Q: The target is a bacterial cold-shock protein: MAERETGTVKWFSNEKGYGFIVAEERDEDLFVHYSEIDADGFKSLEENDRVEFSVGHTDKGPNAQEVRVIG

The starting minibinder is: SGELDAEGREIMAEADRILDAMVEGENMNELLVDLMALMVSAFAAKGFSRQLLREAKKIDDMFDAASSREERAETKRFVRRTLRNVLAQ

Co-folded model of the target and the binder:
């Protein structure tokens, strides 16, 4: 089972489909791609959205996975 | 130190492939995503994660503002210098 963390979206480009989350529990920002946004509709994030996510690793480094807006 | 190890050289080589394609102006959004993912890896490996967000936004803005091949090449040179400085730590 994947551990869930929370954080805040620092910025996200809906045009380019990527952005960064500041994780509450980490000393680093996490990359997020729109394909990792867990939403029923249009996959987007807004600055200052509070999010829940898992931390994963790809060939290009750590990223936020299964990102869900919680507030 | 001031020189790259084998991993740093591999990261720079991949960055150069991405940046060269971006200079030509094709698939810019897809390539920018690849570049940013690579930057995350480099900055995290060298302990510069706190600086990553600012540099990433600056580079994103620079590519958006670049309207010619030459301006994109100037942005490539900036990105290369930034990555090399980080990886050489």
């Amino acid at each position: 089972m994947a551990e869930r963390e929370t954080g805040t979206v620092k910025w996200f480009s809906n045009e380019k489909g990527y952005g960064f989350i500041v994780a509450e529990e980490r000393d680093e920002d996490l990359f997020v791609h729109y394909s990792e946004i867990d939403a029923d509709g249009f996959k987007s994030l807004e600055e200052n959205d509070r999010v829940e996510f898992s931390v994963g690793h790809t060939d290009k480094g750590p990223n936020a996975q299964e990102v869900r807006v919680i507030g | 130190s001031g020189e790259l190890d084998a991993e740093g050289r591999e990261i720079m080589a991949e960055a150069d492939r991405i940046l060269d394609a971006m200079v030509e102006g094709e698939n810019m959004n897809e390539l920018l995503v690849d570049l940013m993912a690579l930057m995350v890896s480099a900055f995290a490996a060298k302990g510069f994660s706190r600086q990553l967000l600012r540099e990433a936004k600056k580079i994103d803005d620079m590519f958006d503002a670049a309207s010619s091949r030459e301006e994109r090449a100037e942005t490539k040179r900036f990105v290369r210098r930034t990555l090399r400085n980080v990886l050489a730590q």

A: All structures and binding outcomes here are computed predictions, not measurements.

Q: In the first trial, what would you expect from the substitutions R50->K and D60->W in the binder?

A: Expect weaker binding, likely, so the starting design remains the parent. In it, R50 forms a salt bridge with target D27, while D60 pairs with target K16, hydrogen-bonds to target Y18 and touches target W11. The variant cannot be placed reliably on the target, so its contacts are unknown. Tryptophan cannot supply aspartate's charge, which may explain the decline.

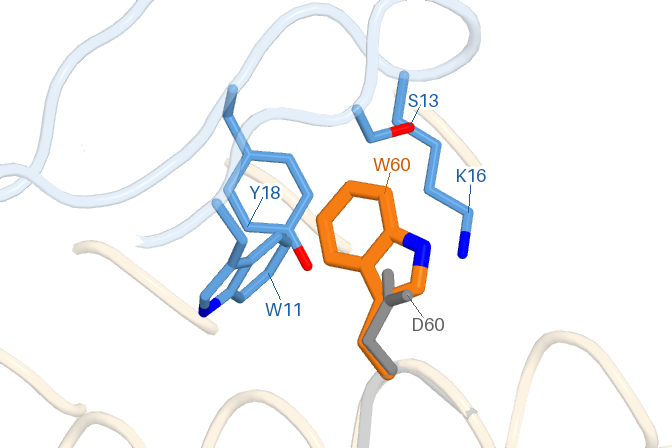
D60->W, with the variant laid onto the parent's pose, showing the old side chain in gray, the new one in orange and target W11, S13, K16 and Y18 in blue. Dashes in these pictures mark polar contacts in a single prediction; only those that persist from model to model count as bonds in the text.

Q: How do L32->M and L53->S look for binding?

A: Promising: predicted binding improves greatly, and this becomes the parent. M32 rests against target K16 and Y18 as leucine does. L53 lies against target K10, W11, F20 and D29, whereas S53 keeps the F20 and D29 packing, adds backbone hydrogen bonds with W11 and D29, and bonds to D29 through its hydroxyl. A smaller residue may let helix 3 settle closer, though the two substitutions cannot be credited separately.

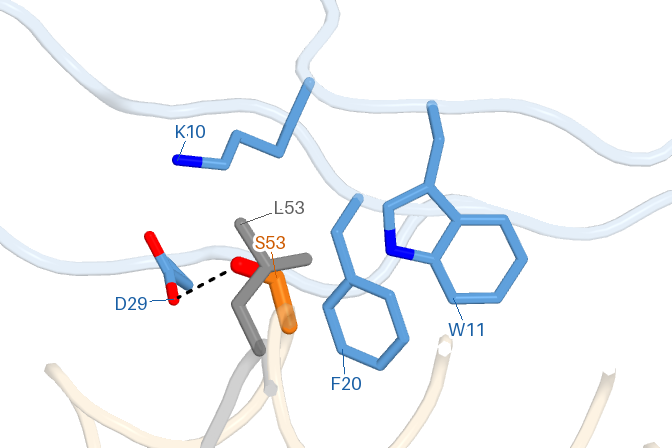
L53->S beside target K10, W11, F20 and D29.

Q: Should R50->K with D60->S be avoided?

A: Yes, predicted binding drops sharply, and the parent stays. K50 preserves the salt bridge to target D27. S60 still hydrogen-bonds to target Y18 but gives up the packing and salt bridge with target K16, and binder N29 and M32 lose touch with that lysine too. Letting go of K16 is the likelier cause.

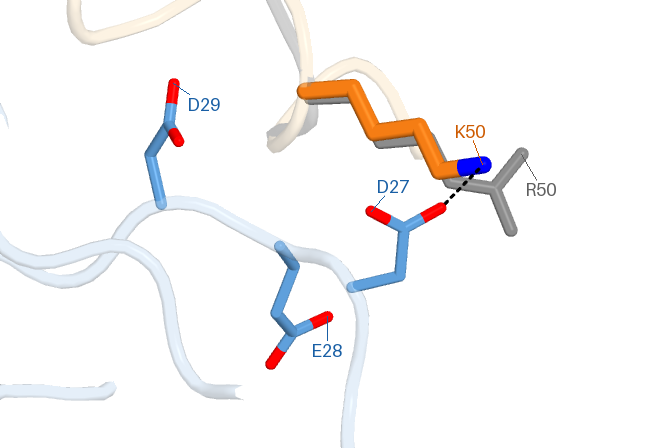
R50->K beside target D27, E28 and D29.

Q: If K57->M and D60->F were made, would binding suffer?

A: Yes, it is predicted to suffer badly, so neither is kept. In the parent, K57 leans on target W11 and D60 engages target K16 and Y18. No dependable bound arrangement emerges for the variant, so it is only an inference that phenylalanine is too bulky and nonpolar for aspartate's place.

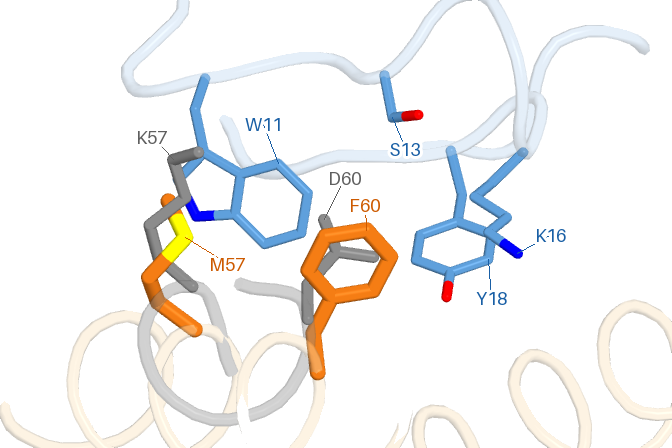
D60->F and K57->M beside target W11, S13, K16 and Y18.

Q: What would you expect from N29->M and K57->Q?

A: Expect weaker binding, which leaves the parent in place. Binder residue 29 moves its packing from target K16 to E15, while Q57 touches target W11 as lysine does. Losing the K16 contact or the positive charge beside an aromatic ring could matter, but this trial cannot say which.

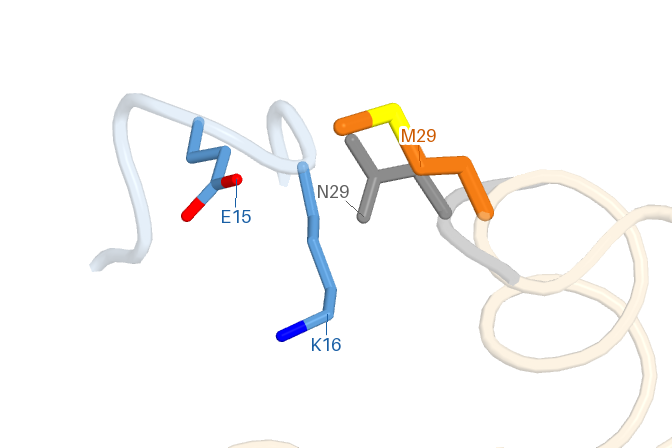
N29->M beside target E15 and K16.

Q: How do M36->A and S41->R look?

A: Modelled binding is far stronger, and both pass into the new parent. M36 lies on target Y18 and F31, while A36 reaches only Y18. S41 merely grazes target K60, whereas R41 lies against it, and binder V33 picks up target K16. Less bulk may seat helix 2 better on the target's aromatic face while arginine extends to the loop, but their shares are unknown.

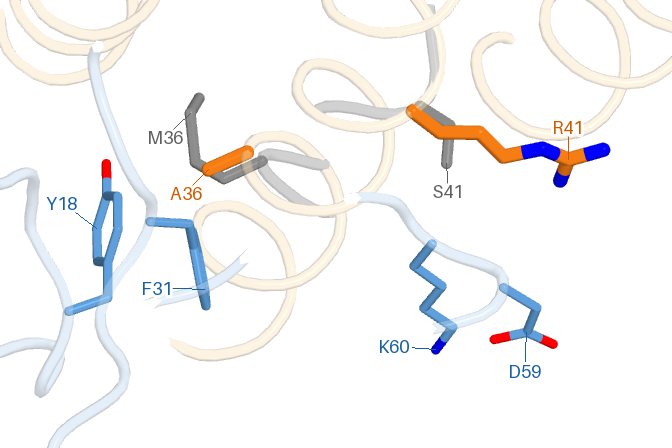
M36->A and S41->R beside target Y18, F31, D59 and K60.

Q: Should A37->G with V40->S be avoided?

A: No, the pair boosts predicted binding and is carried forward. Binder residue 37 only brushes target F31 and K60 in either form. V40 sits against target F20, F31 and G61, and S40 trades that packing for a hydrogen bond to the backbone of target P62. Binder A36 now reaches target F20, and binder R41 reaches target G61, suggesting that the smaller residues together allow a closer fit.

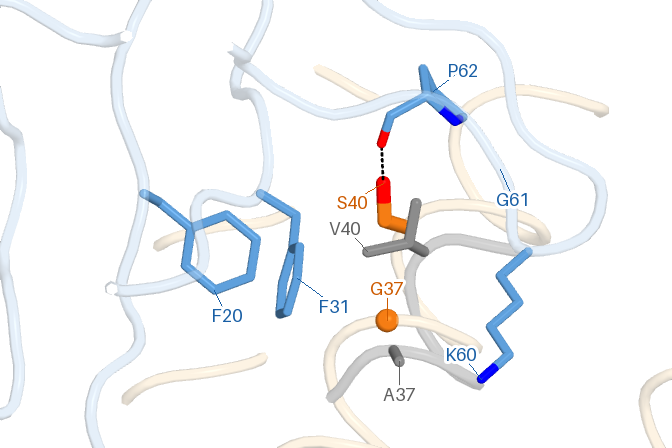
V40->S and A37->G beside target F20, F31, K60, G61 and P62.

Q: If N29->T and S53->A were made, would binding suffer?

A: No, it is expected to hold steady, and the parent is retained. T29 keeps contact with target K16 but lacks the hydrogen bond that the parent's N29 makes to target E15. A53 loses the hydroxyl bond to target D29, yet keeps serine's packing and the backbone bonds with target W11 and D29. Small size seems to matter more there than the hydroxyl.

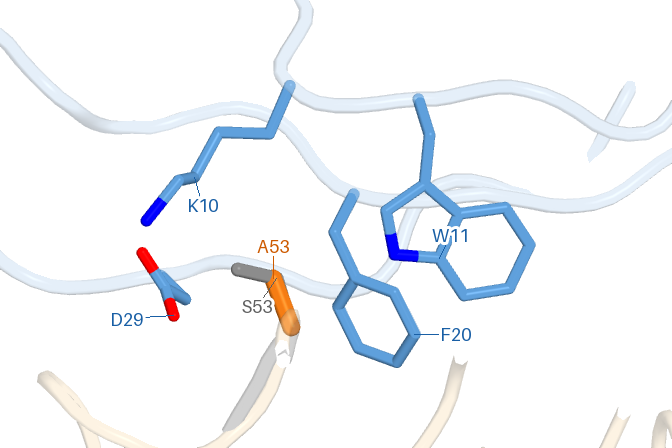
S53->A beside target K10, W11, F20 and D29.

Q: What would you expect from S40->E and K57->E?

A: Expect much weaker binding, so the parent stands. E40 swaps serine's bond to the target P62 backbone for one to the F31 backbone and presses against both residues. E57 still touches target W11, now joined by binder D60. However, binder A36 loses target F20, and binder N29 its bond to target E15. Crowding at position 40 is plausible, as is a cost for adding negative charge against an acidic target.

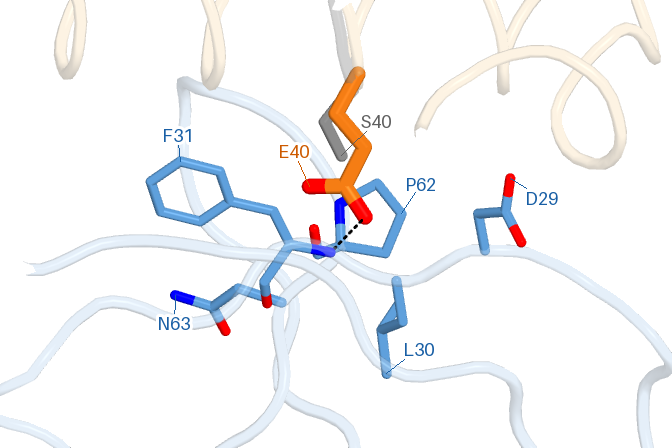
S40->E beside target D29, L30, F31, P62 and N63.

Q: How do S49->R and R50->H look for binding?

A: Poor; computed binding deteriorates, and both are dropped. R49 adds a salt bridge to target E28 and, like serine, bonds to the backbone of target D29. H50 stays against target D27 but loses arginine's salt bridge. The new charge pair may not repay the old one, or the larger residue at 49 may carry its own cost.

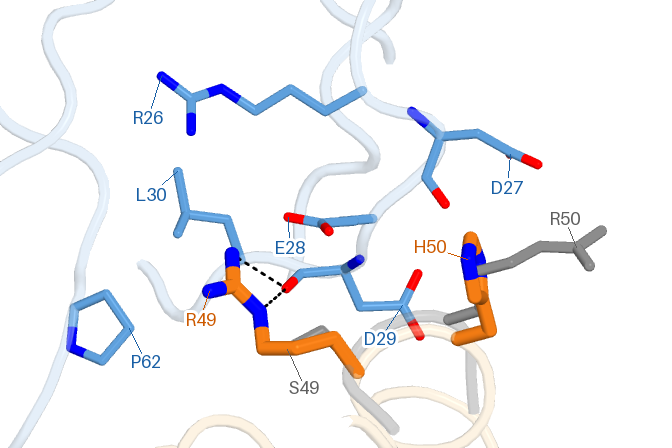
S49->R and R50->H beside target R26, D27, E28, D29, L30 and P62.

Q: Should S53->L with D60->I be avoided?

A: Yes, modelled binding falls steeply, and the parent is unchanged. L53 packs against target W11 but loses the backbone bond to it, along with the hydroxyl bond to target D29. I60 touches target W11, K16 and Y18 without aspartate's salt bridge or hydrogen bond. Binder V33 gains target H33, but binder M32 and V33 part from target K16, and binder N29 loses its bond to target E15. Greasy contact appears a poor replacement for these polar links.

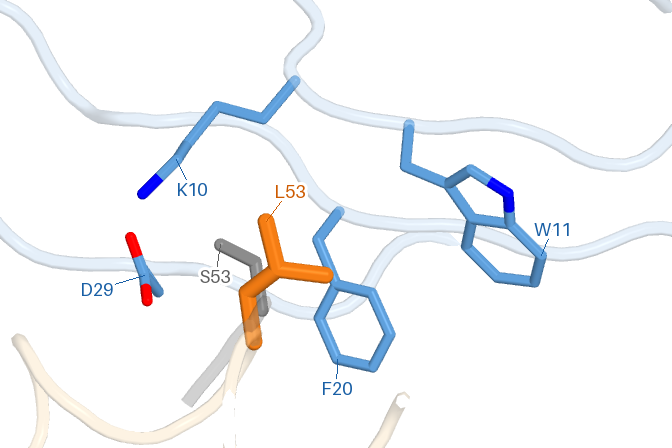
S53->L beside target K10, W11, F20 and D29.

Q: If R41->E and K57->M were made, would binding suffer?

A: Yes, it is predicted to suffer, so the parent stays. E41 still lies along target K60 and G61, with no salt bridge, and M57 still meets target W11. Elsewhere, binder S53 gains a bond to target K10 but loses its backbone bond with W11, binder D60 gains target W11, and binder A36 loses target F20. These mixed shifts do not clearly explain the result.

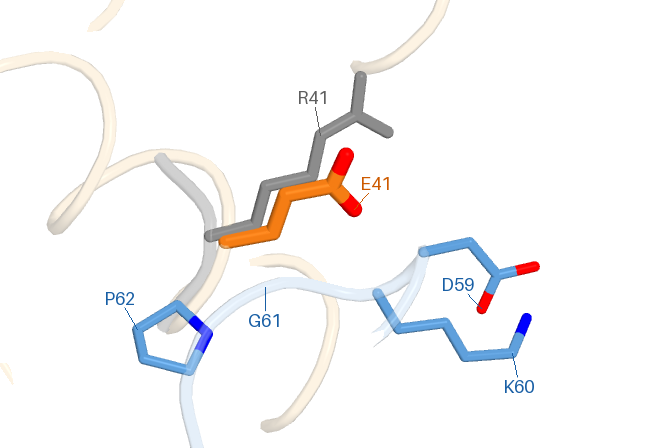
R41->E beside target D59, K60, G61 and P62.

Q: What would you expect from L52->I and S53->K?

A: Expect weaker binding, and neither is carried forward. I52 keeps leucine's contacts with target F20 and D29. K53 replaces the hydroxyl bond to target D29 with a salt bridge and reaches target V22. On the binder's helix 2, however, V33 loses target F31, A36 loses target F20, and S40 touches F20 instead of bonding to target P62. The changes on helix 3 may unseat its neighbor.

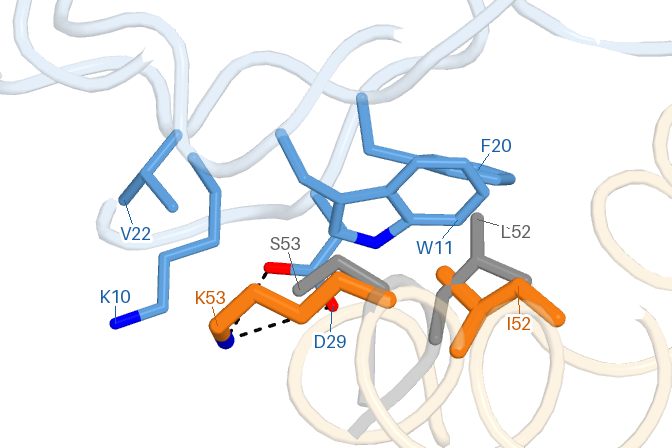
S53->K and L52->I beside target K10, W11, F20, V22 and D29.

Q: How do S40->I and R50->N look?

A: Very poor; predicted binding deteriorates heavily, and the parent remains. I40 packs against target F31, G61 and P62 but cannot make serine's hydrogen bond. N50 reduces the salt bridge with target D27 to a hydrogen bond. Binder V33, A36 and R41 also lose target K16, F20 and G61, respectively, which fits bulk at position 40 displacing the helix, though the lost charge may contribute.

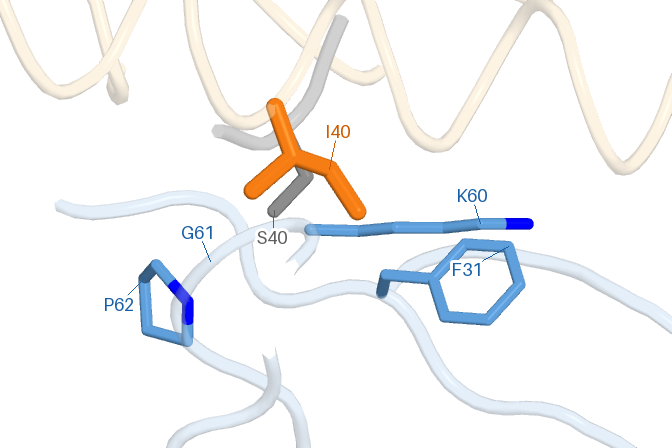
S40->I beside target F31, K60, G61 and P62.

Q: Should R9->E with R50->K be avoided?

A: Not necessarily; the pair is predicted to be neutral, and the parent is kept. Binder residue 9, on helix 1, has no lasting contact with the target either way. K50 maintains the salt bridge to target D27, and although binder A36 slips off target F20, no clear penalty follows.

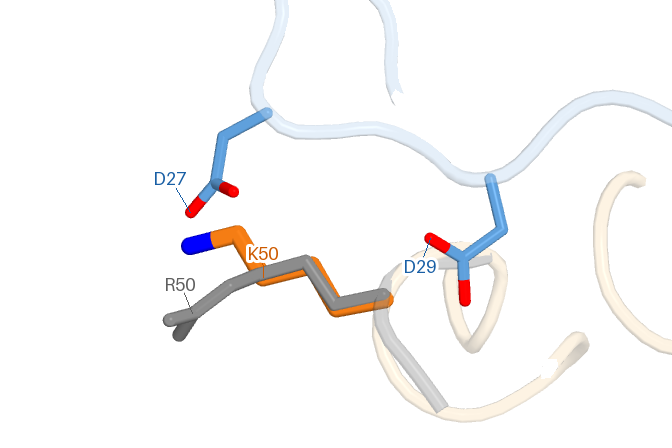
R50->K beside target D27 and D29.

Q: If D34->E and R50->K were made, would binding suffer?

A: No, computed binding holds steady, with no change of parent. Neither acid at binder position 34 engages the target consistently, and K50 again pairs with target D27. Either positive side chain appears to serve there.

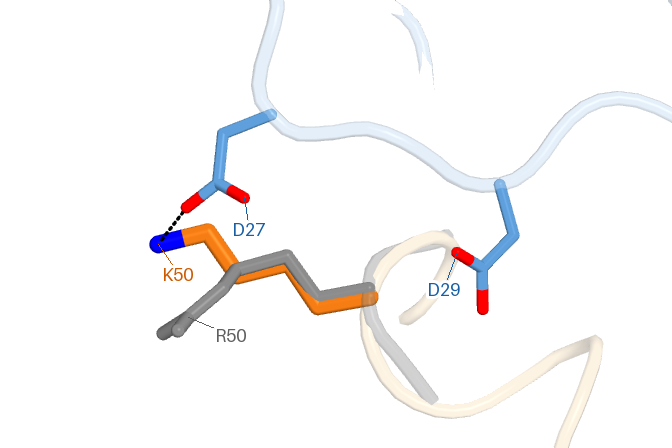
R50->K with target D27 and D29.

Q: What would you expect from L52->K and D60->E?

A: Expect far weaker binding, so both are set aside. K52 stays on target F20 and D29 and adds a salt bridge to target E28, while E60 keeps aspartate's links to target K16 and Y18. Binder S40 and S53 gain target F20 and K10, respectively, but binder V33 loses target F31, and binder A36 loses both F20 and F31. The longer side chains may keep their polar partners at the expense of helix 2's aromatic packing.

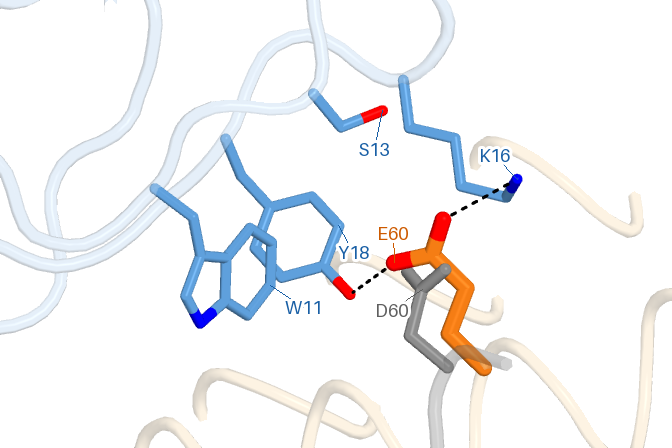
D60->E beside target W11, S13, K16 and Y18.

Q: How do R41->Y and S53->A look for binding?

A: Unremarkable, with predicted binding about the same and the parent retained. Y41 covers target K60 and G61 as arginine does, suggesting that a positive charge is not essential there. A53 again keeps serine's packing and backbone bonds without the hydroxyl bond to target D29, while binder A36 loses target F20.

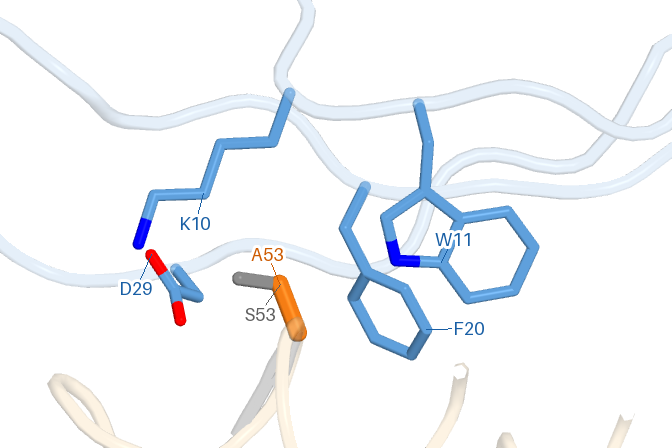
S53->A with target K10, W11, F20 and D29.

Q: Which design comes out best overall?

A: The one carrying L32->M, M36->A, A37->G, V40->S, S41->R and L53->S. It is predicted to bind far better than the start, with a confidently modelled interface. Its sequence is: SGELDAEGREIMAEADRILDAMVEGENMNELMVDLAGLMSRAFAAKGFSRQLSREAKKIDDMFDAASSREERAETKRFVRRTLRNVLAQ

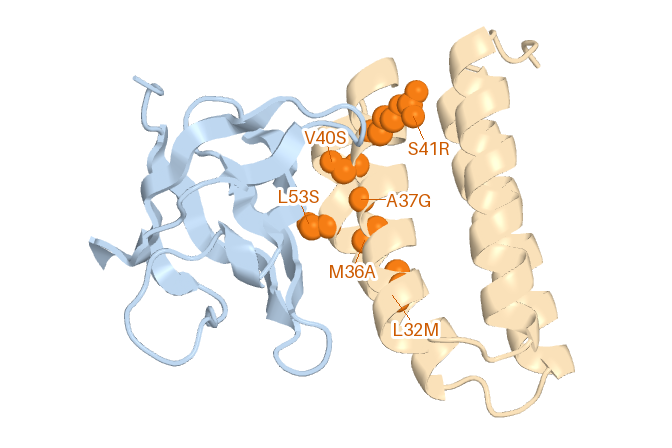
The whole final complex, with the target pale blue, the binder pale orange and the side chains that differ from the start as orange spheres.

Q: What does this target want from a binder?

A: The predictions favor helices lying close against the target's aromatic W11, Y18, F20 and F31, with charge pairs around the edge. On binder helix 2, that means nonpolar M32 and V33, small residues at 36, 37 and 40, with S40 bonding to the target P62 backbone, and a large arginine or tyrosine at 41 along target K60 and G61.

On binder helix 3, they favor L52 and A56 over target F20, serine or alanine at 53 with backbone bonds to target W11 and D29, and K57 against target W11. Arginine or lysine at binder position 50 pairs with target D27, and binder D60 and D64 pair with target K16.

The predictions disfavor bulk at binder positions 40 and 53, losing the positive charge at 50, and every tested replacement of L52, K57 or D60, even D60->E. Because the substitutions come in pairs, these preferences are inferences. An added salt bridge is no guarantee either: the variants that gain one also lose other contacts, and their predicted binding is weaker.